# Side-chain swaps in an antibody Fv directed at a Marinimicrobia ABM domain protein

Target, an ABM domain-containing protein from a Marinimicrobia bacterium (possibly one domain of it): MSCIVIADFFVKPGGSEEFMEWANNDIFPGTRDYEGNVSIEAYVNQDDENQITFYEEWESRKHHEVYLEFRGTDGTMDYIEKMSENPPNIRYFDK

Starting Fv: VH: EVKLVESGGGLVKPGGSLKLSCAASGFTFSSSTMSWIRQTPEKRLEWVATIPSVGDFTYYPDSVKGRFTISKDNARNTLYLQMSSLRSGDTALYYCTRFDEKKGAMDVWGQGTTVTVSS VL: DVLMTQTPLSLPVSLGDQASISCRSSQSSLFGDVSGNLEWYLQKPGQSPKLLIYKVSNRASGVPDRFSGSGSGTDFTLKISRVEAEDLGVYYCFQMLRRTATFGSGTKLEIK

Here is the predicted structure of the unmutated complex.
């Protein structure tokens, strides 16, 4: 059964355009090619321009956890930390 | 064919400096995580430095932090290791490695270049 | 920094024997049983190390199915079901975590 992942990011003021561009151009192509990814899209919160949400579908929660382990080693998590006021919030749902 | 060729090793006195090079071909160099790994005379493998594919970060163990600098020249497809304040414990065969993006593992290694630190 | 304890340091075998090598990390990965960064490498005499196993249990291309990896959390094992002469050499475990990486001390697989 597939898994929906909702990841909320809390970007430093003025950084949302850069974060969205980076995600769409530099990260998401690799994510969509990663084993178990079904889809990923990013959205800016209309009520808070500094909040960005990734809406993701994966074949399973474990596929996403393996993917996050990879992103922990390629610099992605450090880049997100640099761009963010607060740590991201990640939630998992049944589809 | 993916290839990594290290060079720049040699004999150097304690306290000296040396710059290693790793010529890369057959893959997208600019988007690859790469590392330096060394093998001591006792045949231990030691991680020395990583430059990840995302951002402009560099990572080192405490044993070399502040003395070694990993860098990339994307225009020349070359990875570097600048070593300074060398000491006898730095004597080793230095390998350049590339991480496969999907495996997350060092699937390509060079042949190594030898650094000897001796008075 | 992460410590990797590898046992045994020397493993004498007869051809055809089963061999087992253990690796223990001082630090767990983010999700324990899905560490994609625990790897095994084999170095034969005069050669560079070569990847055998990645993400705990996945065999690299061209690696025979007599090699298998397992483990979770901090404890990992490499097994060789029937040792052949081409399997002799030094085996190293390796783990890359956020901002750090560590090799085990090595296990020399050799003939009795």
């Amino acid at each position: 059964m597939s898994c929906i992942v909702i990841a909320d990011f809390f970007v430093k003021p003025g950084g949302s355009e850069e974060f969205m561009e980076w995600a769409n151009n530099d990260i998401f192509p690799g994510t969509r090619d990663y084993e178990g990814n079904v889809s990923i899209e990013a959205y800016v919160n209309q009520d808070d321009e500094n909040q960005i949400t990734f809406y993701e579908e994966w074949e399973s929660r474990k596929h996403h956890e393996v993917y996050l382990e990879f992103r922990g080693t390629d610099g992605t998590m450090d880049y997100i930390e640099k761009m963010s006021e607060n740590p991201p919030n990640i939630r998992y749902f049944d589809k | 064919e993916v290839k990594l060729v290290e060079s720049g090793g040699g004999l150097v006195k304690p306290g000296g400096s040396l710059k290693l090079s790793c010529a890369a071909s057959g893959f997208t160099f600019s988007s690859s995580t790469m590392s330096w790994i060394r093998q001591t005379p006792e045949k231990r493998l030691e991680w020395v430095a990583t430059i990840p594919s995302v951002g402009d970060f560099t990572y080192y163990p405490d044993s070399v932090k502040g003395r070694f600098t990993i860098s990339k020249d994307n225009a020349r497809n070359t990875l570097y290791l600048q070593m300074s304040s060398l000491r006898s414990g730095d004597t080793a065969l230095y390998y350049c490695t590339r991480f496969d993006e999907k495996k997350g593992a060092m699937d390509v290694w060079g042949q190594g270049t030898t650094v000897t630190v001796s008075s | 920094d992460v410590l990797m304890t590898q046992t045994p340091l020397s493993l004498p075998v007869s051809l055809g024997d089963q061999a087992s090598i253990s690796c223990r990390s001082s630090q767990s990965s983010l999700f324990g049983d899905v560490s994609g960064n625990l790897e095994w490498y084999l170095q034969k005499p005069g050669q560079s190390p070569k990847l055998l196993i990645y993400k705990v249990s996945n065999r690299a291309s061209g690696v025979p199915d007599r090699f298998s990896g397992s483990g979770s959390g901090t404890d990992f094992t490499l097994k060789i079901s029937r040792v052949e002469a081409e399997d002799l050499g030094v085996y190293y475990c390796f783990q890359m975590l956020r901002r750090t990486a560590t090799f085990g001390s090595g296990t020399k697989l050799e003939i009795k």

The site was largely helical and rich in acidic residues. Heavy CDR-H2 lay against target W22, D74 to T76, D78 and Y79. Light CDR-L1 met target E65, V66, L68 and E69, while light CDR-L3 reached T73, M77, D78 and E81.

All structures were predicted, and all effects on binding were computed from those models rather than measured. Residues are numbered sequentially along each chain. Antibody residues are labelled heavy or light, and each mutant was built on and compared with the working design, the best one up to that point.

## Light N37P

Light N37P was predicted to strengthen binding. In CDR-L1, the asparagine had only grazed target E69 and T73, whereas proline rested against E69. Its ring may also have restrained the loop. This mutant became the working design.

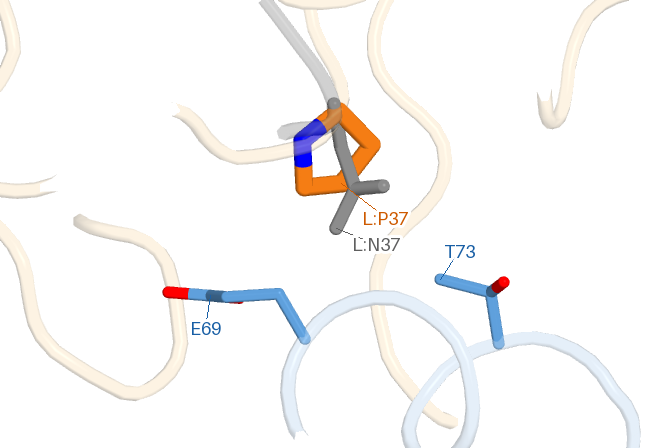
Light N37P beside target E69 and T73, with the old side chain gray, the new one orange and target residues blue, as in all close-ups. Here and below, any dashes link polar atoms that lie close in one sampled model; some don't hold up in repeat predictions, and the text doesn't count them.

## Heavy S53R/E101Q and light V34P

Heavy S53R/E101Q with light V34P came out behind in the prediction. Heavy R53 turned a marginal CDR-H2 contact with target D74 into a salt bridge and hydrogen-bonded to the D26 backbone, although it approached the like-charged R71. In CDR-H3, heavy Q101 loosened the contact with target F70, and light P34 lost the valine's packing against K62 and E69. These losses may have outweighed the new bonds.

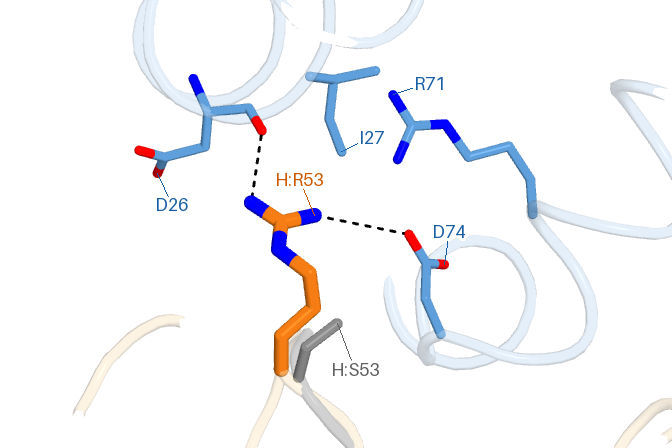
Heavy S53R with target D26, I27, R71 and D74.

## Heavy V54S and light L30V/R98Y

Heavy V54S with light L30V/R98Y was predicted to weaken binding greatly, and the complex could not be modelled reliably. Heavy V54 had nestled among target W22, D74, G75, T76 and Y79, a partly aromatic patch likely to suit valine better than serine. Light L30 had lain against target L68, E69 and M77, and light R98 had paired with D78 and E81. No single swap could be blamed.

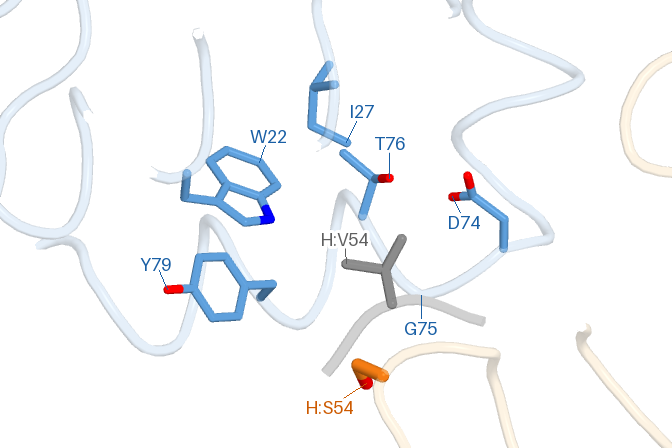
Heavy V54S, laid onto the earlier design's pose, with target W22, I27, D74, G75, T76 and Y79.

## Light S29R/S35D/L97E

Light S29R/S35D/L97E fell far behind in the prediction and yielded no dependable docking geometry. Light S29 had hydrogen-bonded to target E69, light S35 had brushed V66 and E69, and light L97 had skimmed G72 and T73. Adding carboxylates near an acidic helix may have been costly, but there were no trustworthy new contacts to check this against.

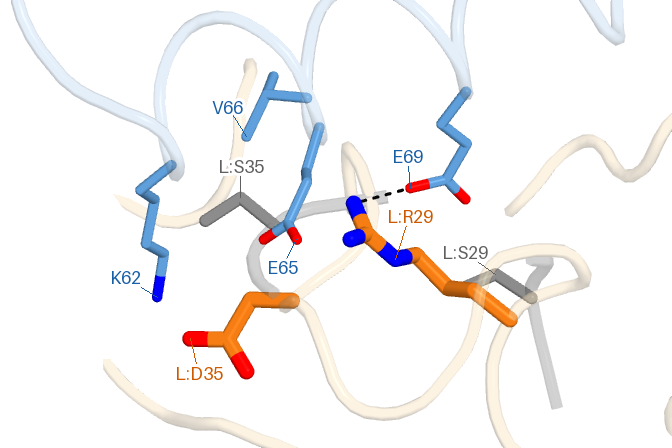
Light S29R and S35D with target K62, E65, V66 and E69.

## Heavy S53R/E101Q

Heavy S53R/E101Q, this time without light V34P, was predicted to weaken binding. Heavy R53 again engaged target D74 and the D26 backbone, and heavy Q101 again eased away from F70. Light S29 and L30 also lost their hydrogen bonds to target E69, and light F31 left L68. The heavy pair was thus unfavorable by itself, though its members were not separated.

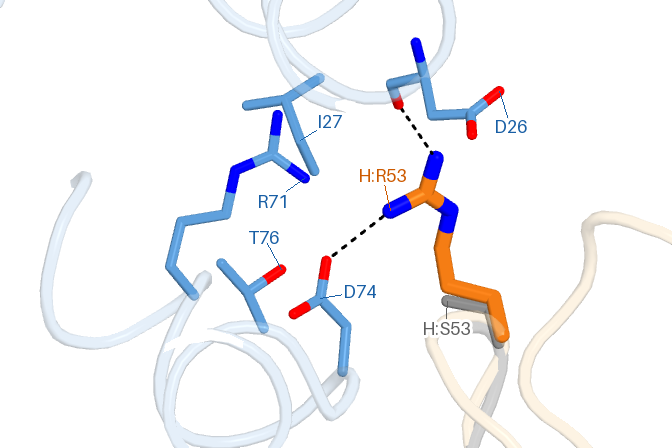
Heavy S53R with target D26, I27, R71, D74 and T76.

## Heavy F57I

Heavy F57I alone sharply weakened predicted binding. The CDR-H2 phenylalanine had spanned target D78, Y79 and K82, while isoleucine reached only D78. Hydrophobicity was apparently not enough, and this stretch of helix seemed to need the reach and flat face of a ring.

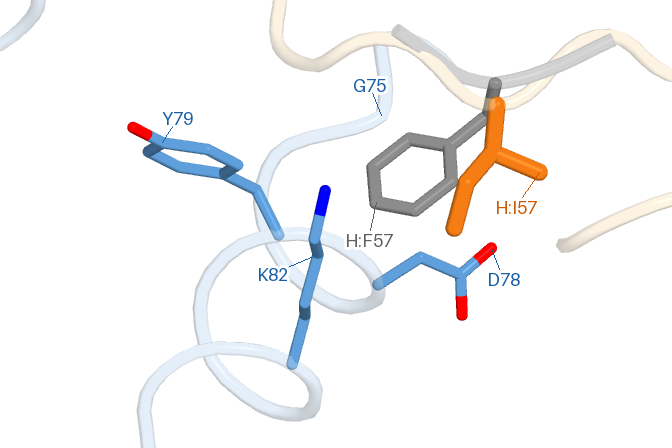
Heavy F57I with target G75, D78, Y79 and K82.

## Heavy S53R/F99R and light P37N

Heavy S53R/F99R with light P37N came out ahead in the prediction. Heavy R53 made its salt bridge to target D74 and its bond to the D26 backbone, now with heavy E101 retained. Heavy position 99, in CDR-H3, had no stable target contact as either residue, and the restored light N37 lay against E69 as proline had. Light G36 gained a backbone hydrogen bond to target E69 as light F31 lost one.

The contrast with the earlier R53 mutants suggested that E101Q had been the liability, although the accompanying swaps differed too. All three swaps were carried forward.

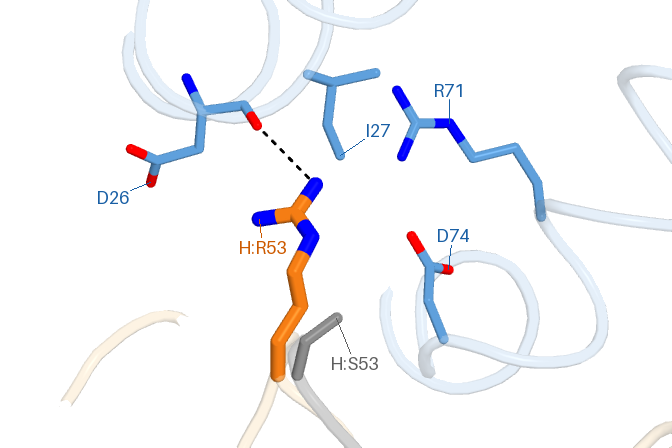
Heavy S53R with target D26, I27, R71 and D74.

## Heavy G55I/E101M

The prediction put heavy G55I/E101M far behind. Heavy I55 added contacts with target G75, D78 and Y79, but heavy R53 and V54 lost their bonds to D74, and V54 left Y79. Bulk in place of glycine may have displaced CDR-H2. Heavy M101 settled against target G30 and F70, giving up the glutamate's salt bridge to R71. Either change could have been responsible.

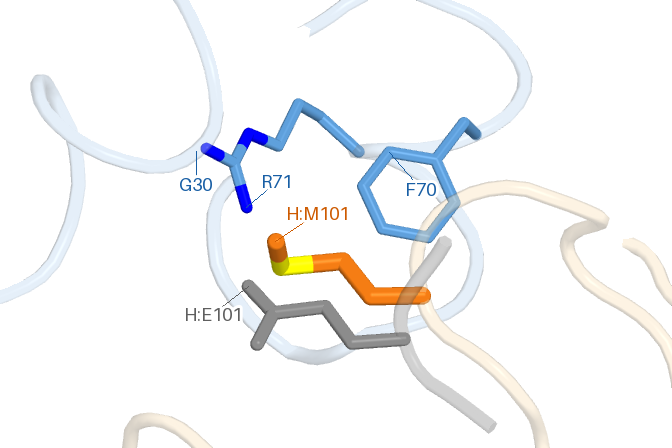
Heavy E101M with target G30, F70 and R71.

## Light L30V/R98K

Light L30V/R98K was predicted to weaken binding. In CDR-L3, light R98 had lain on target M77 and formed salt bridges with D78 and E81, whereas lysine merely brushed G72 and T73. Light V30 lost the leucine's already faint contacts with target E69 and M77. Keeping the positive charge at light 98 did not preserve its interactions.

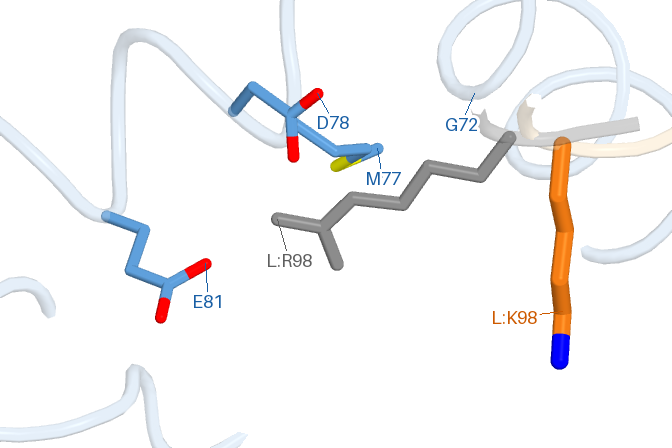
Light R98K with target G72, M77, D78 and E81.

## Light V34P/R98Y

Light V34P/R98Y was predicted to strengthen binding. Light Y98 gave up the arginine's salt bridges but lay across target G72, M77 and D78 and hydrogen-bonded to D78. Light P34 sat against target E69, where valine had met E65 and V66. CDR-L1 rearranged, with light F31 moving from target E65 to M77 and light G32 and D33 making backbone hydrogen bonds to E69 and E65, respectively.

Each swap had appeared earlier in an unfavorable combination, and neither was isolated here. Both entered the working design.

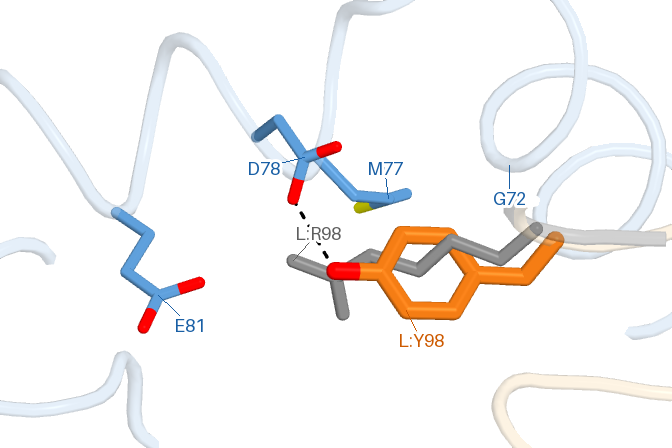
Light R98Y with target G72, M77, D78 and E81.

## Light F31L/D33E/R99N

A large loss of predicted binding followed light F31L/D33E/R99N. Light N99 lacked the arginine's salt bridges to target D78 and E81. Light E33 lost the aspartate's salt bridge to target K62 and its backbone bond to E65, yet stayed near the repelling E65 charge. Light L31 shifted from target M77 to E65 and L68. Loosening both light-chain loops at once probably explained the size of the effect.

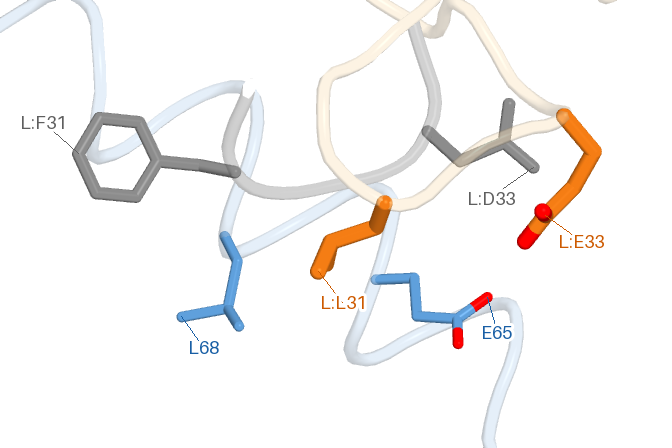
Light D33E and F31L with target E65 and L68, the old binder laid onto the new pose.

## Heavy P52G and light G32K/Y98M

Heavy P52G with light G32K/Y98M came out far behind in the prediction, with no credible placement on the target. Heavy P52 had rested on target D74 and G75, light G32 had bonded to E69 through its backbone, and light Y98 had covered G72, M77 and D78. Glycine may have slackened CDR-H2, lysine may have crowded CDR-L1, and methionine lacked the tyrosine hydroxyl, but their shares were unresolved.

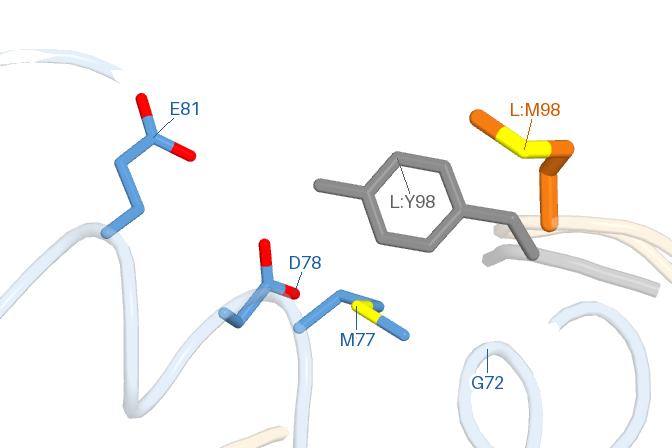
Light Y98M, laid onto the earlier design's pose, with target G72, M77, D78 and E81.

## Light S35D

Light S35D on its own was predicted to weaken binding. The serine's hydrogen bond to target K62 became a salt bridge with added packing, so the contacts did not explain the outcome. One possibility was the cost of another negative charge near light D33 and the target's glutamates.

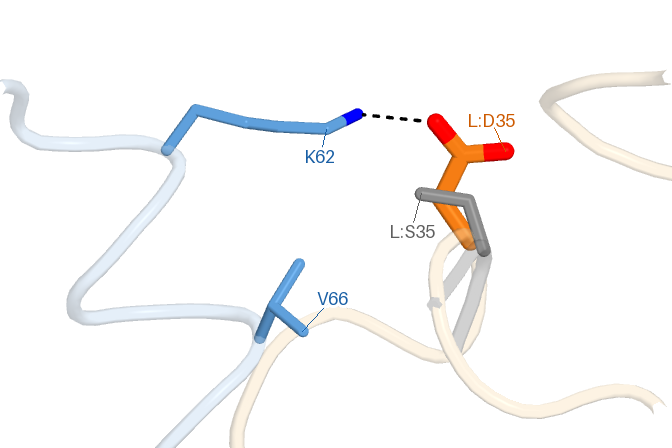
Light S35D with target K62 and V66.

## Heavy Y59K

With heavy Y59K, the Fv dropped far behind in the prediction. The CDR-H2 tyrosine had both pressed against target D78 and hydrogen-bonded to it, while lysine offered just a salt bridge. Heavy D56 lost its pairing with target K82, and light G32 and D33 lost their backbone bonds, although heavy R99 gained contacts with F70 and T73. The ring probably helped to seat the whole Fv.

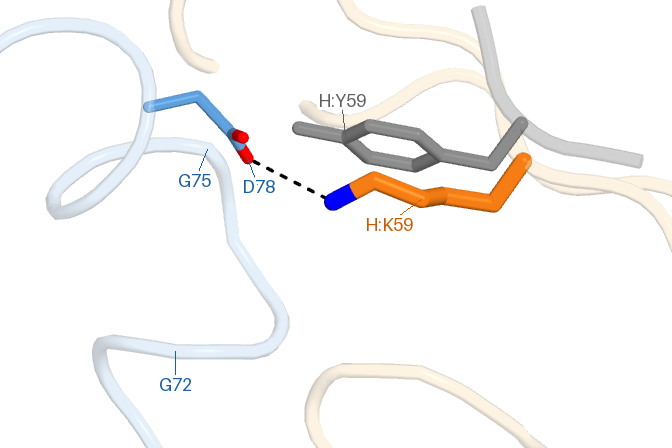
Heavy Y59K with target G72, G75 and D78.

## Heavy R53K and light G32S/N37L

Heavy R53K with light G32S/N37L weakened predicted binding. Heavy R53 had by now been bridging both target D26 and D74; lysine reached neither and remained near the like-charged R71. Light S32 hydrogen-bonded to target K62 and met E65, V66 and E69, and light L37 lay against E69 and F70. However, light D33 lost its bonds to target K62 and E65. The added packing apparently did not repay the lost polar contacts.

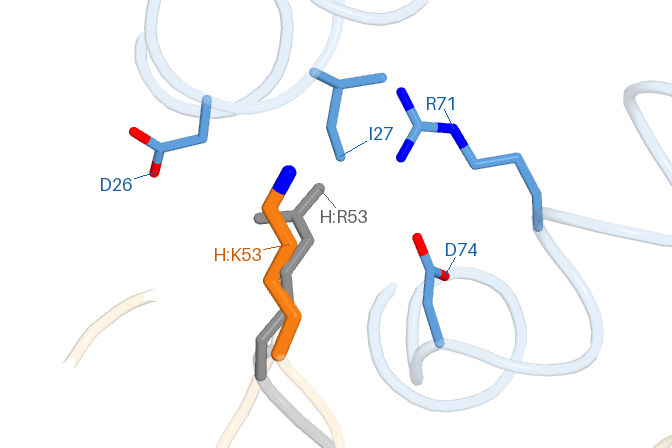
Heavy R53K with target D26, I27, R71 and D74.

## Light F31P/D33E/Y98L

Light F31P/D33E/Y98L came out behind in the prediction. Neither light P31 nor E33 held a lasting contact, which removed their predecessors' links to target M77, K62, E65 and V66. Light L98 kept only target G72, losing M77 and D78. As in the other D33E mutant, light G32, P34 and S35 also lost contacts, suggesting that CDR-L1 had shifted.

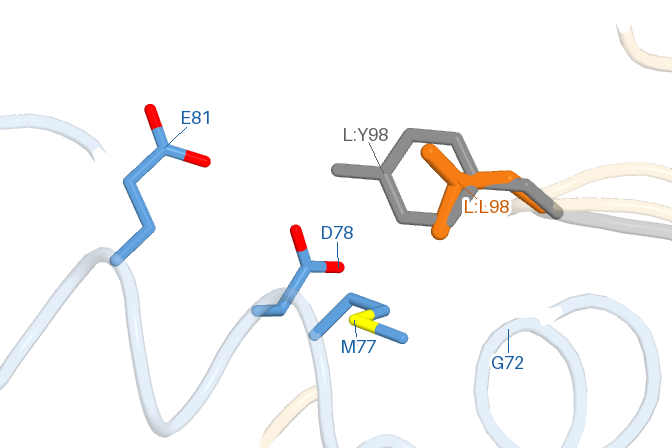
Light Y98L with target G72, M77, D78 and E81.

## Light K55R

Light K55R left predicted binding essentially unchanged. In CDR-L2, both long, basic side chains lay against target Y34, and arginine found no new partner. Lysine was retained.

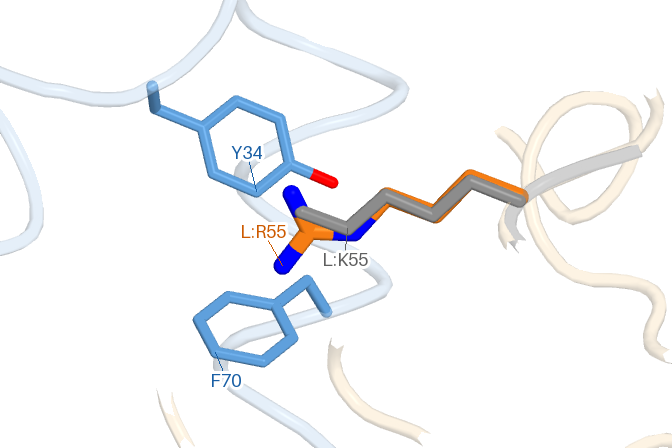
Light K55R with target Y34 and F70.

## The final design and what the target favors

The best design carried heavy S53R/F99R and light V34P/R98Y. It came out far ahead of the starting Fv in the prediction, with a confidently modelled interface.

Final Fv: VH: EVKLVESGGGLVKPGGSLKLSCAASGFTFSSSTMSWIRQTPEKRLEWVATIPRVGDFTYYPDSVKGRFTISKDNARNTLYLQMSSLRSGDTALYYCTRRDEKKGAMDVWGQGTTVTVSS VL: DVLMTQTPLSLPVSLGDQASISCRSSQSSLFGDPSGNLEWYLQKPGQSPKLLIYKVSNRASGVPDRFSGSGSGTDFTLKISRVEAEDLGVYYCFQMLYRTATFGSGTKLEIK

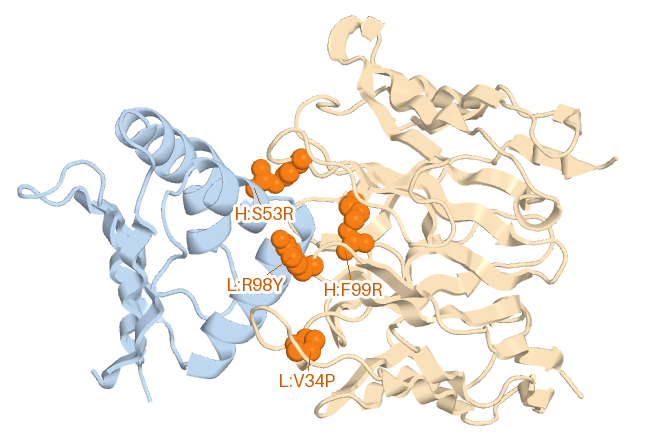
The whole final complex, with the target pale blue, the binder pale orange and side chains that differ from the start as orange spheres.

The predictions favored aromatic cover around target D78. The clearest evidence came from single swaps at heavy F57, which spanned target D78, Y79 and K82, and at heavy Y59, which combined packing with a hydrogen bond to D78. Light Y98 fitted the same pattern, though it was tested only in combination.

Grouped swaps gave more tentative support to the other positions. In CDR-H2, the models favored compact heavy P52 and V54 against the target patch around G75, glycine at heavy 55, and arginine at heavy 53 to reach D26 and D74. They also favored keeping heavy E101 and the light R99 salt bridges to target D78 and E81. In CDR-L1, light F31 covered target M77, while the small light G32, D33, P34 and S35 fitted along K62 to E69. Light 55 accepted either lysine or arginine, and the role of heavy R99 remained unexplained.

The predictions argued against trading the heavy-chain rings for aliphatic or charged side chains, adding a carboxylate at light 35, and assuming that lysine can replace arginine at a salt bridge. Even on this acidic surface, a new charge pair did not ensure stronger predicted binding.